Side-chain replacements in a minibinder against a DUF6265 domain-containing protein

A phenylalanine on a β-strand, with several arginines in the surrounding strands and loops, marked the site examined on this target, a DUF6265 domain-containing protein from Gemmatimonadota. All structures and binding effects below were computed rather than measured and should be read as predictions.

Target sequence: MTPPRPSSFRRRLVRVALAAVAAIAGALPAQAQGTTSAPSPTLPVPAGDTTAVGRLPAWLAGCWESRTPTRVMTEIWMRPEGGLMIGGSRTVVRDVAREFEHLRLEATPAALTYVAQPGGRAATRFRASLVSDTLLVFEDPTHDFPQRIRYRRIRADSLVARIEGGEGATDRGFDFPMRRVSCDASP

Starting binder, 63 residues: DEIERAKAALQDEFFDELFDARFRYYSRAPDGGELDDDSYADMLEEMDRLMNEYERQLREVEE

Computed backbone of the complex, before any changes:
Amino acid sequence: MTPPRPSSFRRRLVRVALAAVAAIAGALPAQAQGTTSAPSPTLPVPAGDTTAVGRLPAWLAGCWESRTPTRVMTEIWMRPEGGLMIGGSRTVVRDVAREFEHLRLEATPAALTYVAQPGGRAATRFRASLVSDTLLVFEDPTHDFPQRIRYRRIRADSLVARIEGGEGATDRGFDFPMRRVSCDASP
Amino acid sequence: DEIERAKAALQDEFFDELFDARFRYYSRAPDGGELDDDSYADMLEEMDRLMNEYERQLREVEE
């Protein structure tokens, strides 16, 4: 009944963090400091599970934008090929790029995994718990924040990206509505 | 409604501040790489302070 806390230390860690989807992924202290259990050569290509290829969410491919008066977030994804989708993001605040990340979705016999590398730095991995034509959910319950990443397709040209998690059953979360935009270099 | 617009504006400002803070710390990292442990801890504390302030402001809007 009484809460098991070293509350202040854990609360600080849990509260850390909240940037666009990727930036938070790289902030986890345990991931950066722990003895890596990370599978070393991350990929060449997820091997061998053709059924996993069918689970990659082709509807996510293309270019997406979330815009406020001061911030533009852009996210891109290549079409699925060979069990892999490669992507990236860029966040601009007041006309200056502040963050970028490398992203990918990897399909293997065991899992579909969302991998984020903010600034090209250490990767954070989230395993898919739901993949459908309208909803993607990726989770890492050992992560400080976020513990879940959601992409919900509203229409063919709009989605809401959401990051969520934290202490307790009711998780704090943040929505980033995004619209599909042309990937053309010429606006 | 007006309350939802106020919440959205607080969230937008909060994220702008988070991105600015992360940028400041990583801009000073040697060779553009990872932060050392002390700088990383300092960044995490600043981000936590920004989050606490955001949550406090959010409660004021909801009251």

The binder faced the site with helix 1, helix 2 and the loop between them. Each design was made from the best design so far and compared with it, beginning with the starting binder. Every replacement refers to the binder.

Design 1. F23M/E45R changed F23 in helix 1, which packed against target R98, and E45 in helix 2, which had no consistent target contact. In summary, the pair was a predicted setback and was dropped. No reliable binding pose emerged. A flexible methionine may cover an arginine less well than a flat ring does, but the charge reversal at position 45 could also have contributed.

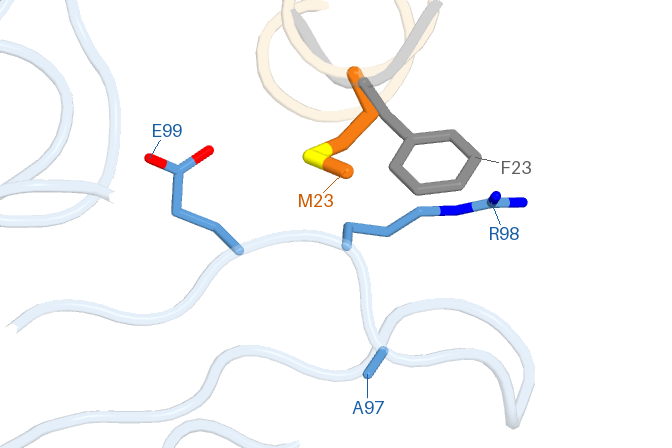
F23M near target A97, R98 and E99, with the old side chain in gray, the new one in orange and target residues in blue. In every panel, a dashed line is a polar contact in that particular model; the text goes by what most predictions agree on, which may be fewer bonds.

Design 2. Y40V/Y54V replaced two tyrosines in helix 2. Y40 hydrogen-bonded to the backbone of target A27 and touched A27 and P29, while Y54 lay against target F174. Following these replacements, the binder was predicted to bind far more weakly, and neither was kept. The complex could not be modeled with confidence. Valine lacks the reach and hydroxyl of tyrosine and is less suited to a helix, so either position could have been responsible.

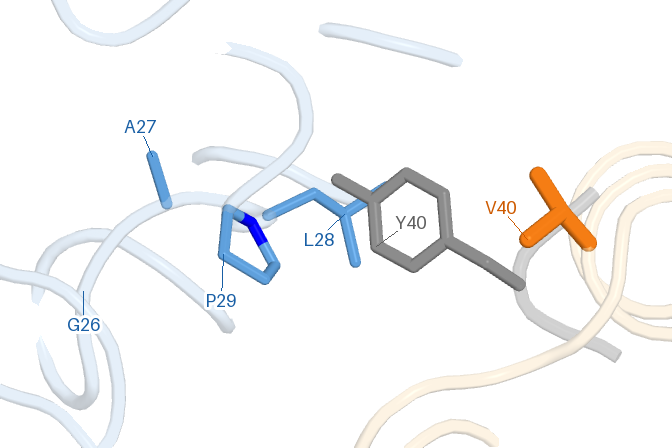
Y40V beside target A27, L28 and P29.

Design 3. R22W/Y26T altered helix 1. R22 formed a salt bridge with target E99 while sitting near the like-charged target R121, and Y26 rested on R121. The variant's predicted affinity decreased sharply, and it was set aside. Its placement on the target was uncertain. Tryptophan cannot pair with a carboxylate and threonine offers little surface to an arginine, losses that probably outweighed any relief of charge repulsion.

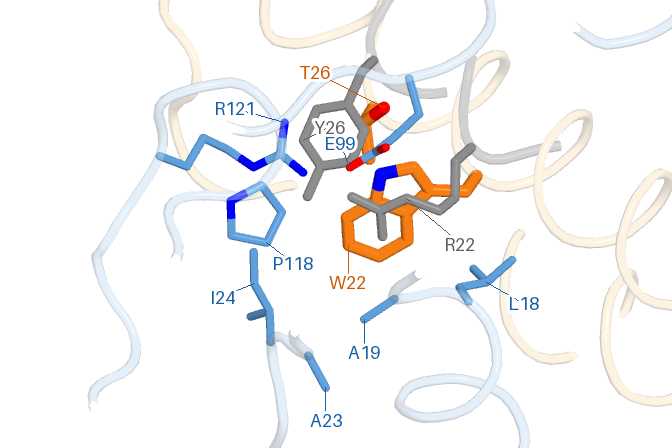
R22W and Y26T with target E99, P118 and R121.

Design 4. D12I/E34R removed two acidic residues. D12 in helix 1 touched target T68 and held target R71 through a salt bridge and a backbone hydrogen bond. E34 in the loop packed on target R121 and hydrogen-bonded to the backbone of target A122. The predicted direction of binding was level, and the starting binder was retained. I12 preserved the T68 contact and the backbone bond but not the salt bridge, R34 made no lasting contact, and binder Q11 lost its bond to the backbone of target D175. These interactions appeared dispensable, perhaps because binder D16 could also pair with R71.

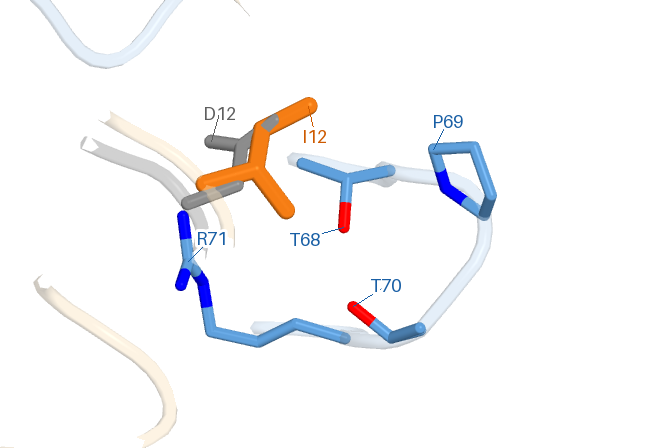
D12I beside target T68, T70 and R71.

Design 5. D12E/L18A lengthened the acid that paired with target R71 and shortened binder L18, a helix 1 residue that only grazed target A19. Overall, this was a large predicted setback and was not carried forward. No dependable pose was found. Glutamate might have misplaced the charge, or alanine might have weakened packing within the binder. The earlier tolerance of isoleucine at position 12 argued against a lost salt bridge as the whole explanation.

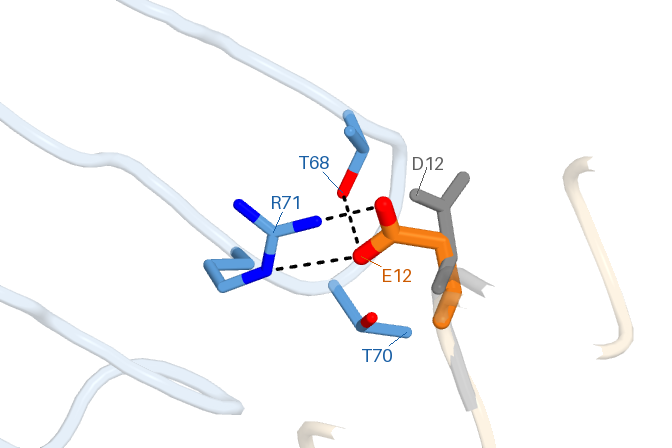
D12E with target T68, T70 and R71.

Design 6. D12E/L44Y combined the same lengthening of the partner of target R71 with a change at L44, a helix 2 residue without a stable target contact. With these replacements, the binder was expected to bind more weakly, so both were discarded. The pose was again unresolved. D12E had now appeared in two weaker predictions, but never alone, and crowding by the new tyrosine was also possible.

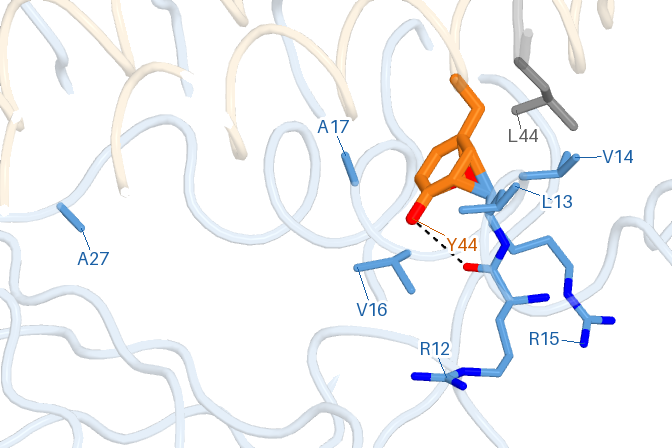
L44Y near target residues R12 to A17.

Design 7. F14L/E55N changed F14 in helix 1, which packed on target F174, and E55 in helix 2, which formed a salt bridge with target R172. The variant's computed affinity decreased, and the starting binder remained the best design so far. In a shifted pose, L14 still touched F174, N55 only brushed R172, and binder E34 no longer packed on target R121. Losing the charge pair, the ring-to-ring contact or both could account for the decline.

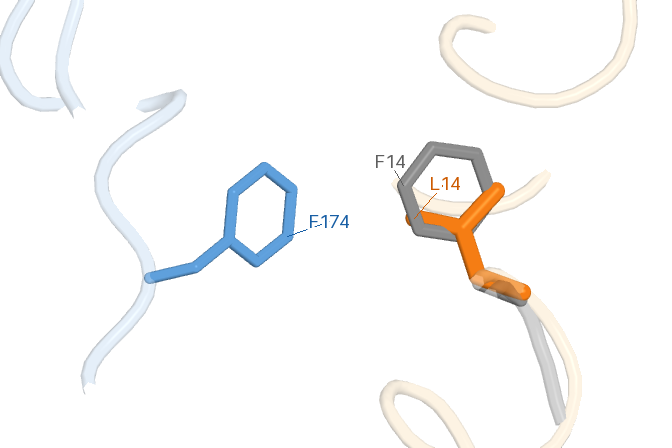
F14L against target F174, with the earlier binder laid onto the new pose.

Design 8. E34T/E55V replaced the loop glutamate that contacted target R121 and A122 and the helix 2 glutamate paired with target R172. Predicted binding moved steeply downward, and the pair was dropped. The model gave no trustworthy pose. Because the contacts of E34 had been lost without evident cost in design 4, the acid at position 55 was the likelier cause, although its effect was not isolated.

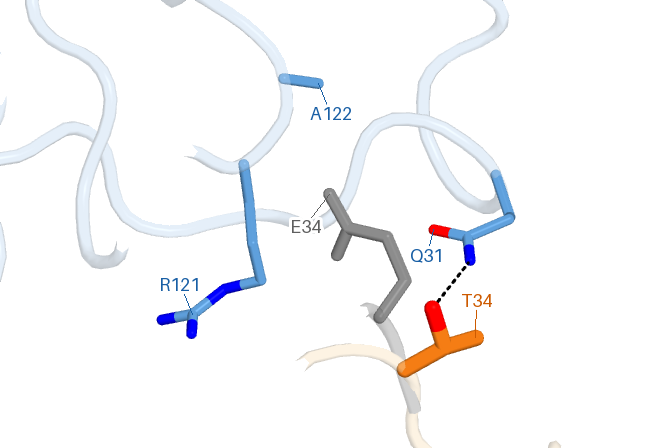
E34T near target R121 and A122.

Design 9. F15A removed a ring from helix 1 that had packed against target A19, F174 and F176. In summary, it was a predicted improvement and became the best design so far. The binder repositioned, with A15 touching F174. Binder Q11, L18 and E55 gained packing on target D175, F174 and R172, respectively, while binder F19 left target E99. The large ring had probably kept neighboring residues from settling against the target, despite making contacts of its own.

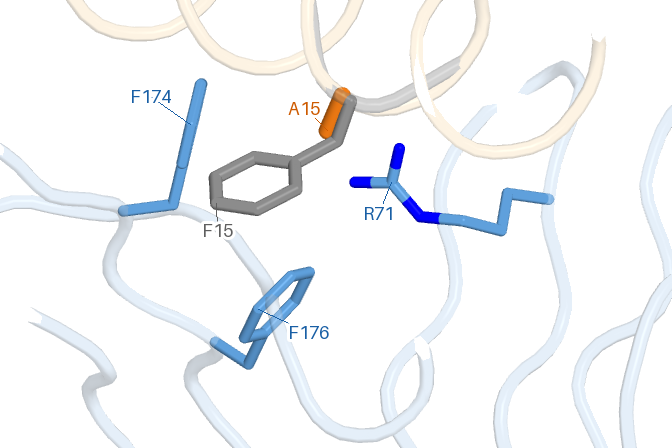
F15A with target R71, F174 and F176, the earlier binder being laid onto the new pose.

Design 10. D16L/R22K was built on the F15A binder. D16 in helix 1 hydrogen-bonded to target T70, paired with target R71 and touched target V93, while R22 bridged to target E99 close to R121. Following the change, predicted binding was much weaker, and neither replacement was kept. No convincing complex was obtained. Leucine can make neither polar interaction of D16, which suggested the larger loss. However, lysine retains only the charge of arginine and not its hydrogen-bonding geometry, so it may have shared responsibility.

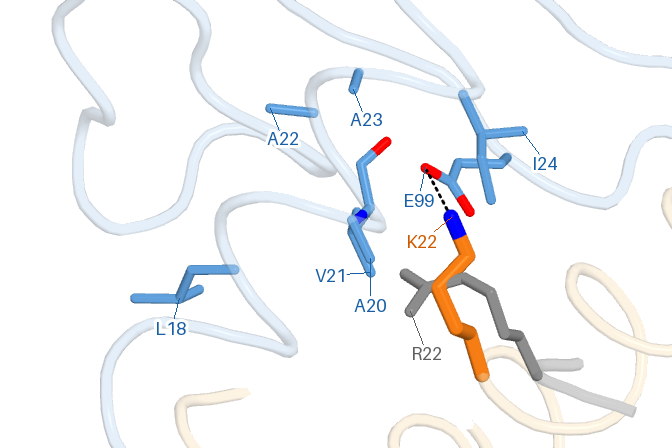
R22K near target L18, I24 and E99.

Design 11. F19Y added a hydroxyl to the helix 1 ring that lay on target R71, M73, T91, V93 and F176. The variant's predicted affinity was roughly maintained, and the F15A binder stayed in place. After a shift in pose, Y19 kept R71, M73 and T91 and reached target E99, but left V93 and F176. This mixed polar and nonpolar surface seemed to accept the hydroxyl without rewarding it.

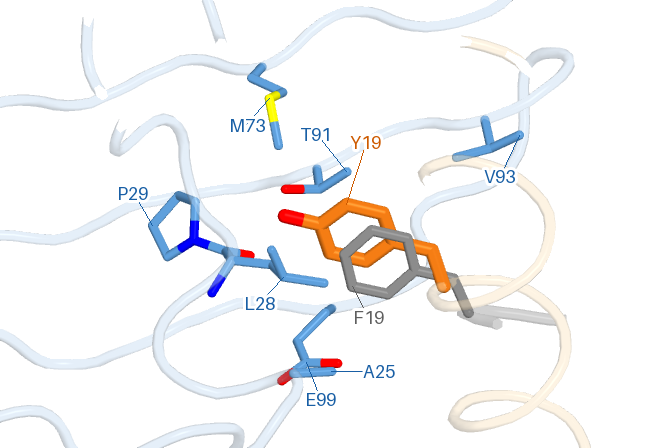
F19Y with target M73, T91, V93 and E99.

Design 12. D20Q/L44Y neutralized D20 in helix 1, which formed salt bridges with target R94 and R98, and enlarged L44, which still had no regular target contact. The predicted trend in binding was strongly downward, so the design was discarded. Its binding mode could not be established. An amide would be a poor substitute for a carboxylate between two arginines, but L44Y had also accompanied the decline in design 6, leaving the cause unassigned.

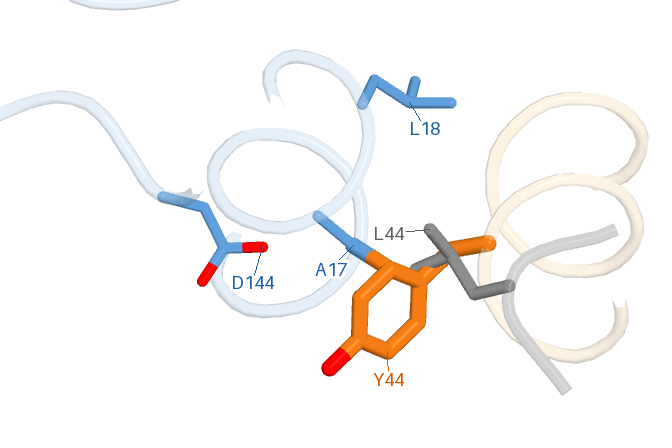
L44Y near target A17, L18 and D144.

Design 13. F23M alone replaced the ring that packed on target R98. The result was a large predicted setback, and F23 was retained. As in design 1, no reliable pose was obtained, but here the effect belonged to a single replacement. Hydrophobicity alone was apparently insufficient at this position, probably because a rigid aromatic face suits the long, flat-ended side chain of arginine.

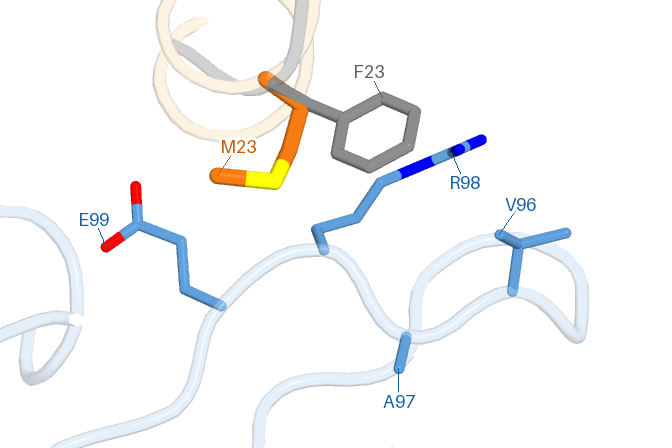
F23M beside target V96, A97, R98 and E99.

Design 14. L35W/N52D changed loop residue L35, which had no persistent target contact, and N52 in helix 2, which barely reached target R172. Following these replacements, the binder was predicted to bind more weakly, and they were dropped. In the altered pose, W35 packed on target R121 in place of binder E34, and D52 formed a salt bridge with R172. Binder F19 regained target E99, and binder R22 moved away from R121. These mostly favorable-looking contacts did not explain the decline.

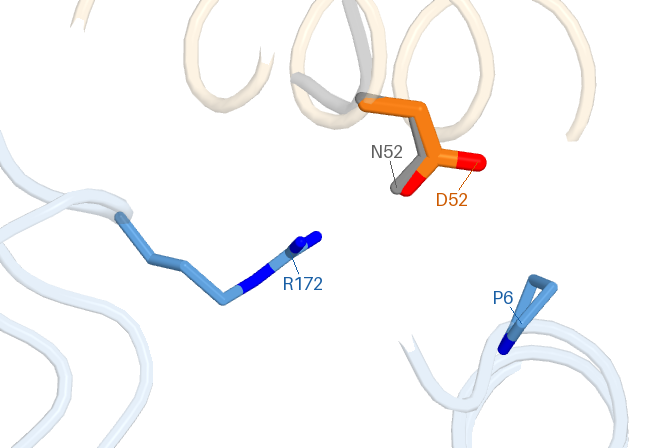
N52D with target P6 and R172, the earlier binder being laid onto the new pose.

Design 15. A15V enlarged the helix 1 alanine that touched target F174. The variant's computed affinity stayed about the same, and alanine was kept. The pose moved so that V15 met target V21 and R71 instead. Binder F19 gained target E99, but binder Q11 lost its contacts with target D175 and binder L18 left F174. Together with design 9, this suggested that position 15 accommodated small side chains better than a bulky ring.

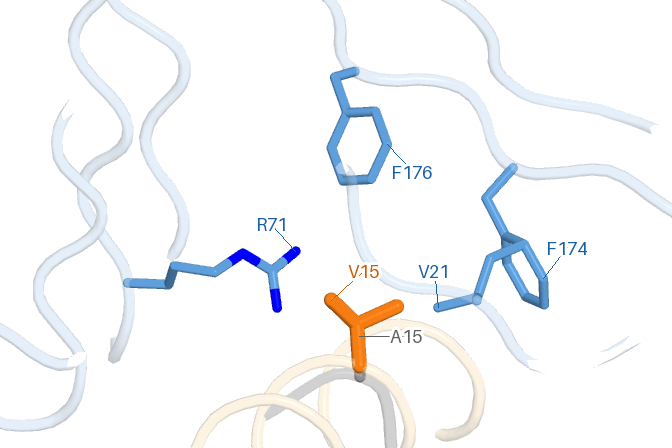
A15V with target V21, R71, F174 and F176, the earlier binder being laid onto the new pose.

Design 16. L18V/F19I shortened adjacent helix 1 residues. L18 packed on target F174, and F19 spanned target R71, M73, T91, V93 and F176. Predicted binding moved upward, and this became the best design so far. With the binder reseated, V18 kept F174, while I19 lay on T91, V93 and target R98. Compact branched side chains may have fitted the strand surface more closely, although neither replacement could be credited separately.

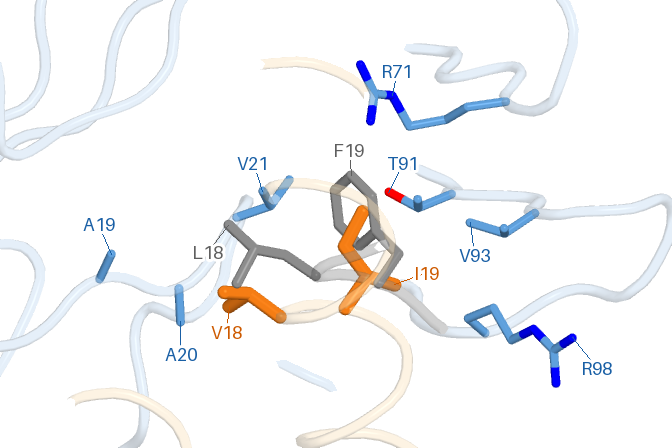
L18V and F19I with target R71, T91, V93 and R98.

Design 17. Y25F/L44K was made on the F15A/L18V/F19I binder. Y25 in helix 1 had no consistent target contact, and L44 now packed on target D144. On balance, the change was predicted to be neutral and was not adopted. The pose shifted, F25 still made no steady contact, and K44 kept D144 while adding a salt bridge to target E167. The cost of desolvating and ordering a flexible lysine may have offset the new charge pair.

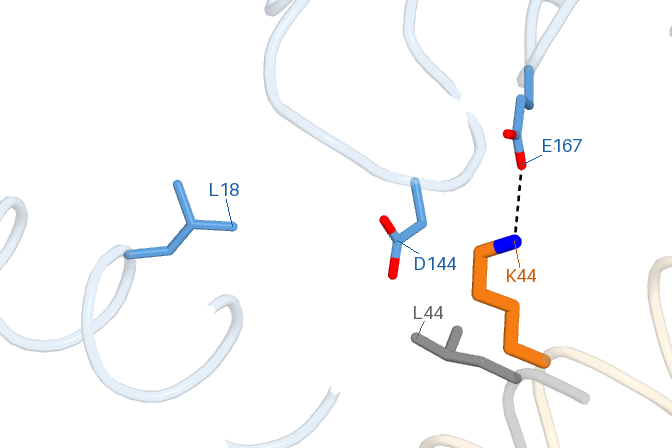
L44K with target L18, D144 and E167.

Design 18. Q11N/A21L changed two helix 1 residues. Q11 packed on target F174 and D175 and hydrogen-bonded to the D175 backbone, whereas A21 had no stable target contact. Following these replacements, the binder was predicted to bind more strongly, and both were kept. In an adjusted pose, N11 retained the bond and packing to D175 but not the F174 contact, and L21 did not engage the target. A shorter amide might hold the bond with less flexibility, or leucine might stabilize the binder itself; the contacts did not decide between these.

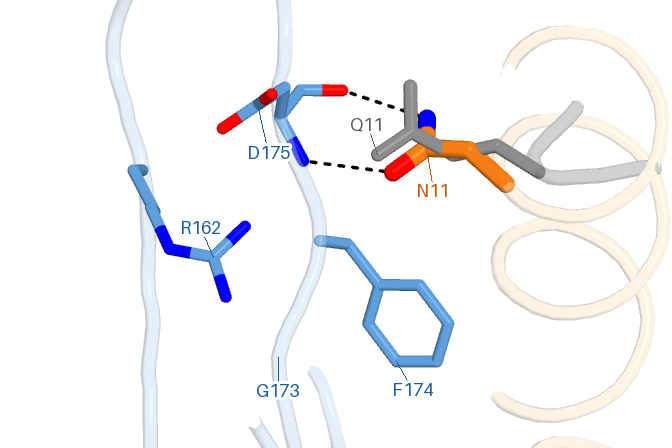
Q11N with target G173, F174 and D175.

The best design overall was design 18, carrying Q11N/F15A/L18V/F19I/A21L. It was predicted to bind far better than the starting binder, with a confidently modeled interface.

Final sequence: DEIERAKAALNDEFADEVIDLRFRYYSRAPDGGELDDDSYADMLEEMDRLMNEYERQLREVEE

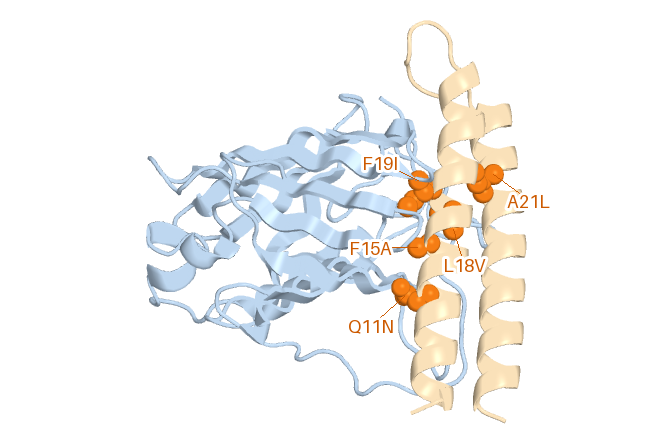
The final complex, with the target in pale blue, the binder in pale orange and side chains that differ from the start as orange spheres.

The predictions favored a close-fitting nonpolar patch around target F174, supplied by binder F14, A15, V18, M51 and Y54, with binder I19 on target T91 and V93. Position 15 did best with a small side chain, and compact branched residues were favored as a pair at 18 and 19. A short amide at position 11 reached the backbone of target D175. Around this patch, the favored design met the target's arginines with acids and rings: binder D12 and D16 at R71, D20 at R94 and R98, D48 and E55 at R172, F23 on R98 and Y26 on R121. Binder R22 answered target E99.

The clearest features to avoid were phenylalanine at binder position 15 and methionine in place of F23. Evidence from paired replacements also cautioned against removing the acids at 16, 20 and 55, replacing R22, trimming the rings at 14, 26, 40 and 54, or introducing glutamate at 12, alanine at 18 or tyrosine at 44. Designs with added salt bridges at 44 or 52 brought no predicted gain. The models instead favored less bulk in the middle of helix 1, with the surrounding charge pairs and aromatic contacts preserved.